Interviewer: The starting design is an antibody Fv against a UspA domain-containing protein.

Target: MHYFAGTASVHTTAAICDYLDERATATDTVTVVAVTPPGDPTARRDAQEALNVAPVRLATVGEINTELREDDGEPAEVLLETAAAADVDELVIASVDGISNESAAVGSTAHAVLEAATLPVVVVPGPEL

Starting design: VH: QVQLVQSGAEVKKPGASVKVSCKASGYILLFEPIHWVRQAPGQGLEWMGRISLLGNGIKYAPRLQDRVTMTRDTSTSTVYMELSSLRSEDTAVYYCARGLGFEDRSYWGQGTTVTVSS VL: DVVMTQSPLSLPVTLGQPASISCKSSQSLLNPFGKNRLHWFQQRPGQSPRRLIYKASKRASGVPDRFSGSGSGTDFTLKISRVEAEDVGVYYCMQGLQLPYTFGQGTRLEIK

This is the structural model for those sequences.
């Protein structure tokens, strides 16, 4: 299986890794992509920190790839186009962080992915904070 | 600073195969596919397929899928297009290109002339 | 396959005058994000193609601002506000929405 994950933060990457650590094995490939606006050094640094979590957390997976995409497109569009071009088996994204004791909201990127996806998508809960 | 450099011109007989290489240099995204596009003399452009340097992202144009094979060597950042059972109508310039789809940057190789004649 | 139809196929233009090229697709090129997956390429004599416009209206890096793209859905236009000698060549529209990607027939721009 080739799992493909989108992240924007260390906390999101950690949540995705918690899901994948229970599913992905030494015969699987995991790719984690962060999408940032062009020309934003702070966003680029934060994205790279987020990406750096995956190799540490998923040491038992057969192949780990990370990629930072600077793109002026919407994150959901960029994630879906990149996943399609790589012909991956499953897209993994996080919802927004959980809210109070009512329900977790689904963020705009997760909504857009779910509306447009043509491959299996898993939405993991946001990290506990 | 991305550059796509293709192998040299080829002359082939009908029924043979041809394999064209495309070496990428500069910063290359692993999942950004390299496309193959051909142009017969005096004709327009035809998309043949694409291949990513990583993953299972190989797609062929349906008209060519029985005769085209795309492979890669990630250690040299090189992709290959092989076209088998050549016919005279396969005479064309063959281009590799990056950034045809959703990307904001686009690069094309210099082209490889393939001539198929009896 | 999505059919891309360009007009005119031959476009003689007086130097310094505007030029306009039409591209029509057999189906909408809007993706779920409301973006038109229509691109324009220029091929100068003896050269590889190069991208001029992407996503219908965005100018590629290094392309002069006399080039502009417009349109949505199925009808698209490339305009050159003031044709220069270096603009001689063949212009192609391409849809990048679904595989196989398909090109228009090309429009040959020549100076009268």

How does it sit?

Designer: All structures and binding effects here are computed, not measured. Numbering is sequential along each chain; H: and L: mark the antibody's heavy and light chains, and unprefixed residues are the target's. The heavy chain covers the strand bearing Glu67 and Arg69 and the helix end at Ala85 and Ala86. The light chain meets helical Glu77, Leu80, Glu81 and Ala116.

Interviewer: H:Asn56 shares a backbone hydrogen bond with Ala86. Is isoleucine in its place a predicted improvement?

Designer: No, a step backward, and no reliable pose emerges. Branching close to the backbone may strain this loop. The starting design remains the parent, the best so far, on which each candidate builds.

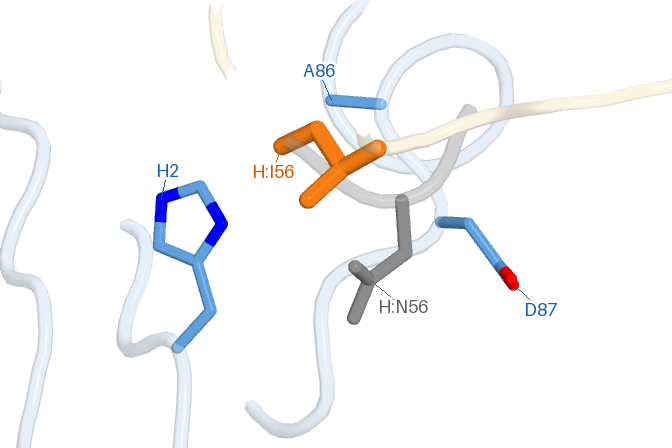
Isoleucine in place of H:Asn56 near Ala86 and Asp87, with the old side chain gray, the new orange and target residues blue. The close-ups each come from a single predicted structure, whose polar contacts are dashed; the discussion ignores those that don't recur across predictions.

Interviewer: H:Phe31 rests against Thr31, Glu67, Thr82 and Ala86, while H:Gly55 grazes His2 and Ala86. Are isoleucine and lysine, respectively, likely to harm binding?

Designer: Yes, likely very harmful, with no dependable pose. Losing the broad aromatic contact could explain it, though the lysine may contribute.

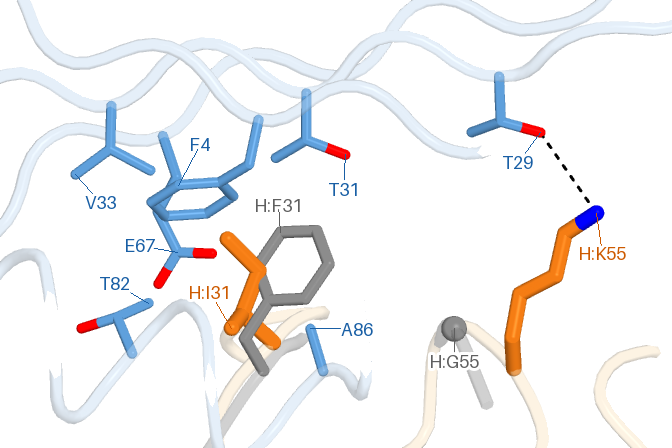
Isoleucine in place of H:Phe31 and lysine in place of H:Gly55, with Thr31, Glu67 and Ala86.

Interviewer: Say we put phenylalanine in place of H:Tyr27, which brushes Leu68. Gain, loss or no real change?

Designer: No real predicted change, so the parent stays. The phenylalanine makes no lasting contact, and new contacts elsewhere bring no evident advantage.

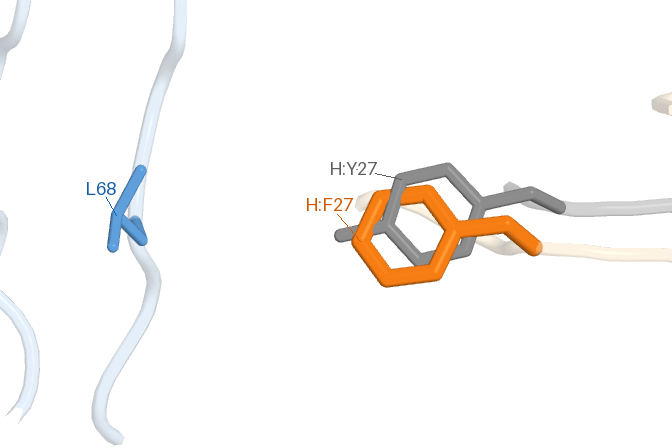
Phenylalanine in place of H:Tyr27, beside Leu68.

Interviewer: H:Gly57 bonds backbone to backbone with Ala86, H:Phe102 lies against Arg69 and Glu81, and L:Phe33 against Ala76, Glu77, Leu80 and Ala116. Do asparagine, methionine and leucine, respectively, improve on the parent?

Designer: No, a large predicted step backward, leaving the pose uncertain. Lost aromatic surface or glycine flexibility could be responsible.

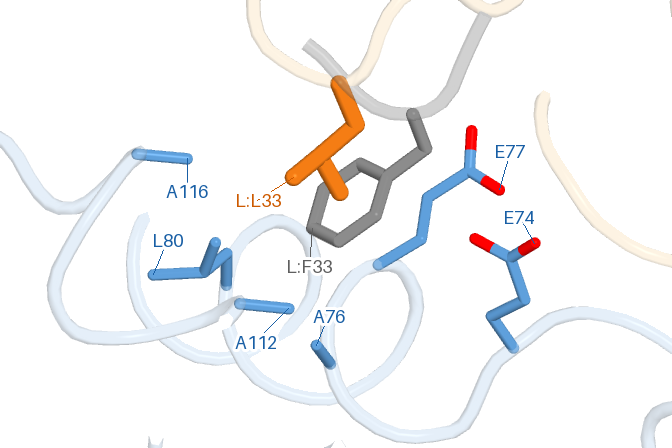
Leucine in place of L:Phe33, with Ala76, Glu77, Leu80 and Ala116.

Interviewer: H-bonding links L:Asn31 to Glu77. Is isoleucine in its place likely to hurt?

Designer: Yes, severely, and the modelled complex has no trustworthy pose. Isoleucine's side chain cannot hydrogen-bond, which suggests that this polar contact matters.

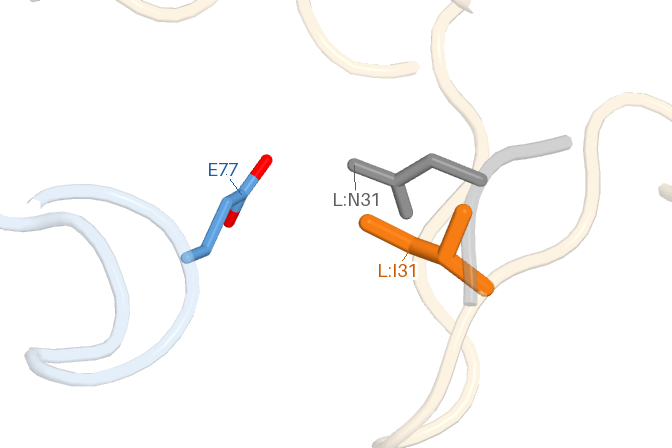
Isoleucine in place of L:Asn31, beside Glu77.

Interviewer: Take valine in place of H:Ser52, which bonds to Ala85's backbone, and histidine in place of H:Phe102, against Arg69 and Glu81. Gain, loss or neither?

Designer: A large predicted gain, making this the parent. Valine nestles against Ala85 and Ala86, and histidine hydrogen-bonds to Asp71. H:Glu32 also gains a salt bridge with Arg69. A small hydrophobe plausibly suits the alanines, but the replacements share the credit.

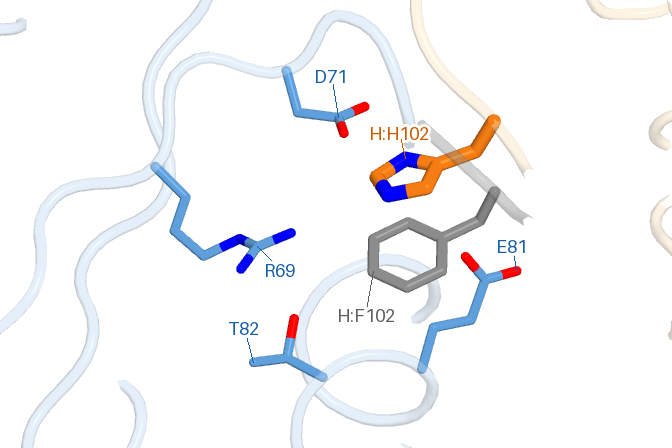
Histidine in place of H:Phe102, with Arg69, Asp71 and Glu81.

Interviewer: H:Leu54 now only skims Glu63 and Asn65. Is lysine in its place predicted to be better?

Designer: Yes, an improvement, and it carries forward. Lysine forms a salt bridge with Glu63 and a hydrogen bond with Asn65. Its reach and charge probably suit this polar strand.

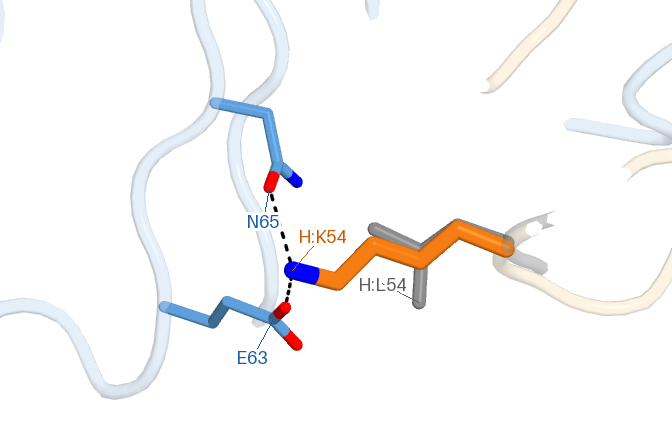
Lysine in place of H:Leu54, with Glu63 and Asn65.

Interviewer: H:Leu29 touches Glu67, H:Asn56 now grazes Ala86 and Asp87, and framework residue L:Tyr54 hydrogen-bonds to Asp72. Would isoleucine, phenylalanine and methionine, respectively, be harmful?

Designer: Yes, likely very harmful. Isoleucine meets Glu67 and Arg69, phenylalanine stays peripheral, and methionine loses hold of Asp72. That loss may contribute, as may the disappearance of H:Glu32's salt bridge.

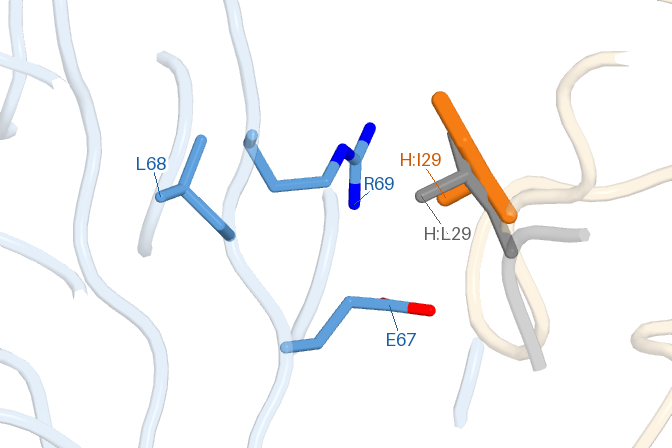
Isoleucine in place of H:Leu29, with Glu67 and Arg69.

Interviewer: H:His102 hydrogen-bonds to Asp71 and Glu81, H:Arg105 has no stable contact, and L:Arg37 forms salt bridges with Glu77 and Glu81. Say they become phenylalanine, lysine and leucine, respectively. Gain, loss or little change?

Designer: A predicted gain, and all three enter the parent. Phenylalanine spreads across Asp71, Glu77, Val78 and Glu81, while lysine and leucine hardly reach the target. H:Asp104 gains a backbone hydrogen bond to Asp71. Broader packing may outweigh the lost salt bridges, though no replacement is isolated.

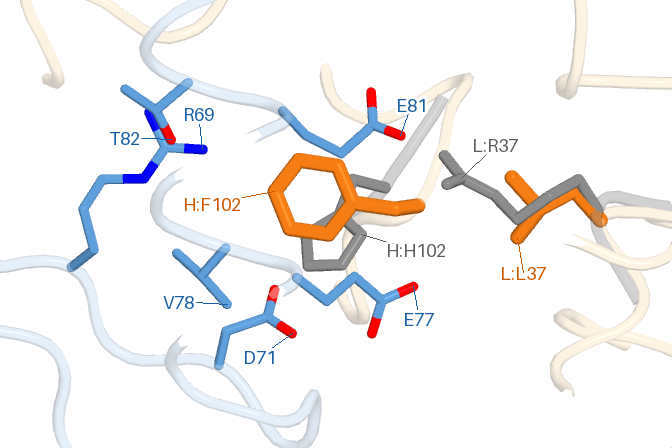
Phenylalanine in place of H:His102 and leucine in place of L:Arg37, with Asp71, Glu77, Val78 and Glu81.

Interviewer: H:Glu32 leans on Arg69. Is glycine in its place an improvement?

Designer: No, a predicted step backward. Glycine scarcely meets Glu67 or Arg69, and H:Asp104 loses hydrogen bonds. Although salt bridges appear elsewhere, removing the side chain may loosen the fit.

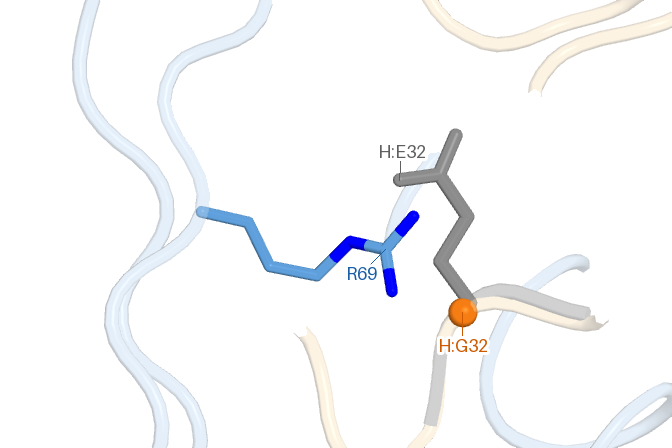
Glycine in place of H:Glu32, beside Arg69.

Interviewer: H:Val52 covers Ala85 and Ala86, and H:Phe102 the patch around Val78. Are serine and leucine, respectively, likely to harm binding?

Designer: Yes, likely very harmful. Serine just brushes Ala85, and leucine keeps Glu77 and Glu81 but loses Asp71 and Val78. Thinner packing at either site could be the cause.

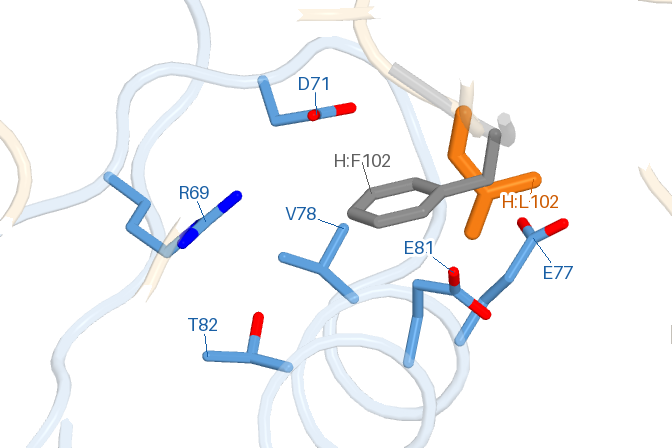
Leucine in place of H:Phe102, with Asp71, Glu77, Val78 and Glu81.

Interviewer: H:Leu30's backbone bonds to Glu67, H:Glu103 skims Arg69 and Asp71, and H:Asp104 hydrogen-bonds with Asp71 and Asp72. Suppose they become isoleucine, aspartate and glutamate, respectively. Gain, loss or neither?

Designer: A large predicted loss. Isoleucine keeps the backbone bond, but H:Asp103 sits near Asp71 and H:Glu104 near Asp72. Like charges without the compensating hydrogen bonds are a plausible cause.

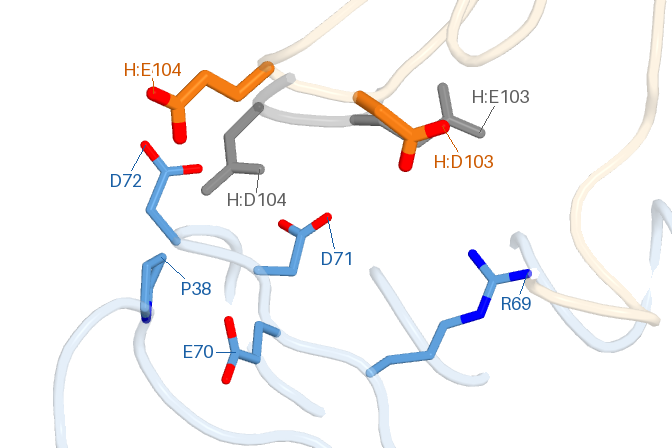
Aspartate in place of H:Glu103 and glutamate in place of H:Asp104, with Asp71 and Asp72.

Interviewer: L:Gly96 makes no lasting target contact. Does serine in its place improve on the parent?

Designer: No, predicted binding is roughly equal, and the parent stays. Serine also makes no lasting contact, which probably explains it.

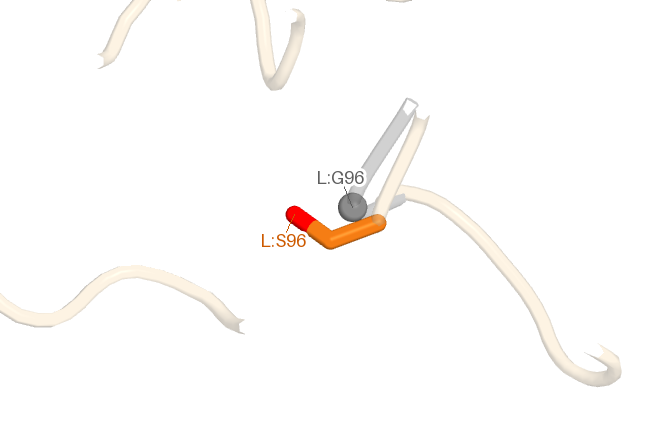
Serine in place of L:Gly96, with no target residue close enough to draw.

Interviewer: H:Glu32 touches Arg69, L:Asn31 bonds to Glu77, and L:Phe33 covers the patch around Leu80. Would leucine, tyrosine and asparagine, respectively, do harm?

Designer: Yes, likely great harm, with no reliable pose. This fits the earlier loss on replacing L:Asn31 alone, although all three may contribute.

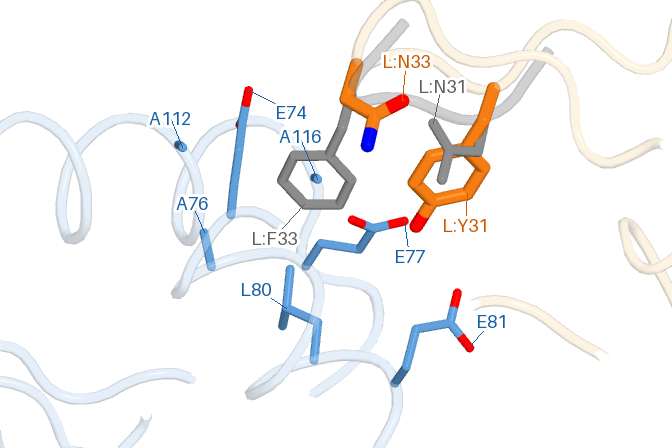
Tyrosine in place of L:Asn31 and asparagine in place of L:Phe33, laid onto the parent's pose near Glu77, Leu80 and Ala116.

Interviewer: Consider tryptophan in place of H:Tyr27, now bonded to Leu68's backbone, and leucine in place of H:Asn56, which grazes Ala86 and Asp87. Gain, loss or no real change?

Designer: No real predicted change, so neither is kept. Tryptophan lies against Arg44, Leu68 and Glu70, perhaps trading a hydrogen bond for comparable packing. Leucine remains peripheral.

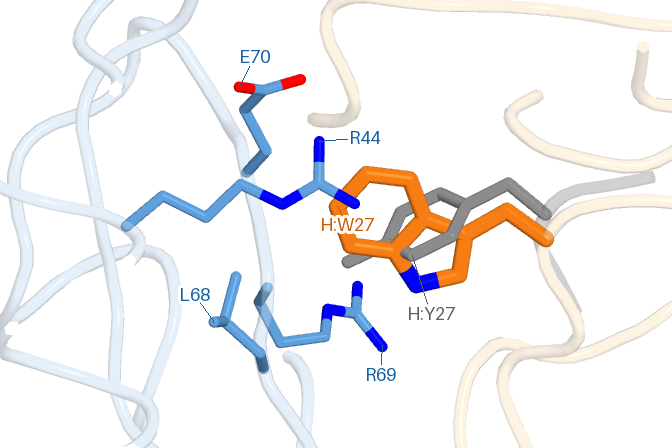
Tryptophan in place of H:Tyr27, with Arg44, Leu68 and Glu70.

Interviewer: H:Leu29 contacts Glu67 and Arg69, H:Glu32 contacts Arg69, and H:Gly57 skims Ala85 through Asp87. Are serine, aspartate and proline, respectively, a predicted improvement?

Designer: No, a large step backward, with the pose unresolved. Shorter side chains may give up strand contacts, or proline may distort its loop.

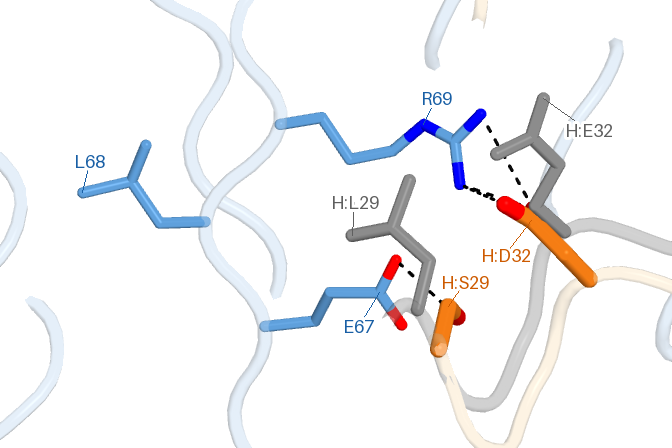
Serine in place of H:Leu29 and aspartate in place of H:Glu32, with Glu67 and Arg69.

Interviewer: Which candidate is best overall?

Designer: The one carrying H:Val52, H:Lys54, H:Lys105 and L:Leu37, with H:Phe102 restored. It is predicted to bind far better than the starting design, with a confidently modelled interface.

Final design: VH: QVQLVQSGAEVKKPGASVKVSCKASGYILLFEPIHWVRQAPGQGLEWMGRIVLKGNGIKYAPRLQDRVTMTRDTSTSTVYMELSSLRSEDTAVYYCARGLGFEDKSYWGQGTTVTVSS VL: DVVMTQSPLSLPVTLGQPASISCKSSQSLLNPFGKNLLHWFQQRPGQSPRRLIYKASKRASGVPDRFSGSGSGTDFTLKISRVEAEDVGVYYCMQGLQLPYTFGQGTRLEIK

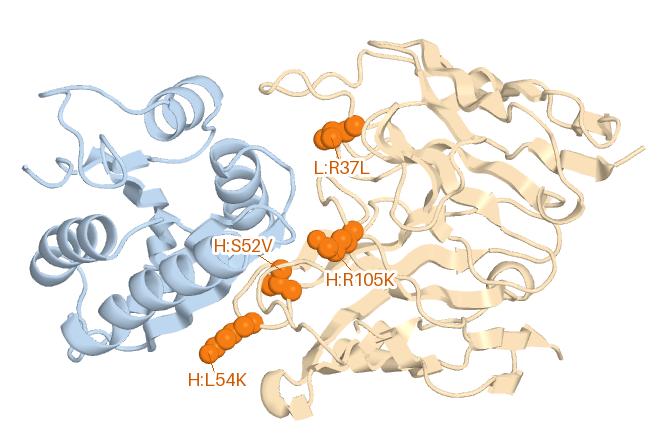
The whole final complex, target pale blue and binder pale orange, with side chains that differ from the start as orange spheres.

Interviewer: What does this target want from a binder?

Designer: The predictions favor hydrophobic packing with well-placed polar partners. That means aromatic rings at H:Phe31 near Thr31 and Glu67, H:Phe102 over Val78 and L:Phe33 over Leu80, plus a small hydrophobe, H:Val52, on Ala85 and Ala86. Those preferences rest on combined replacements. Single replacements support positively charged H:Lys54 beside Glu63, hydrogen-bonding L:Asn31 at Glu77, and H:Glu32's side chain against Arg69.

The surface is acidic, yet the predictions do not require every salt bridge, as L:Leu37 shows. They favor keeping short H:Asp104 and polar L:Tyr54 by Asp72, and leave some freedom at H:Tyr27 and L:Gly96. They disfavor isoleucine in place of H:Asn56 and, more tentatively, swapping the central rings for nonaromatic side chains, replacing H:Gly55 or H:Gly57, or leaving acids beside Asp71 and Asp72 without hydrogen bonds.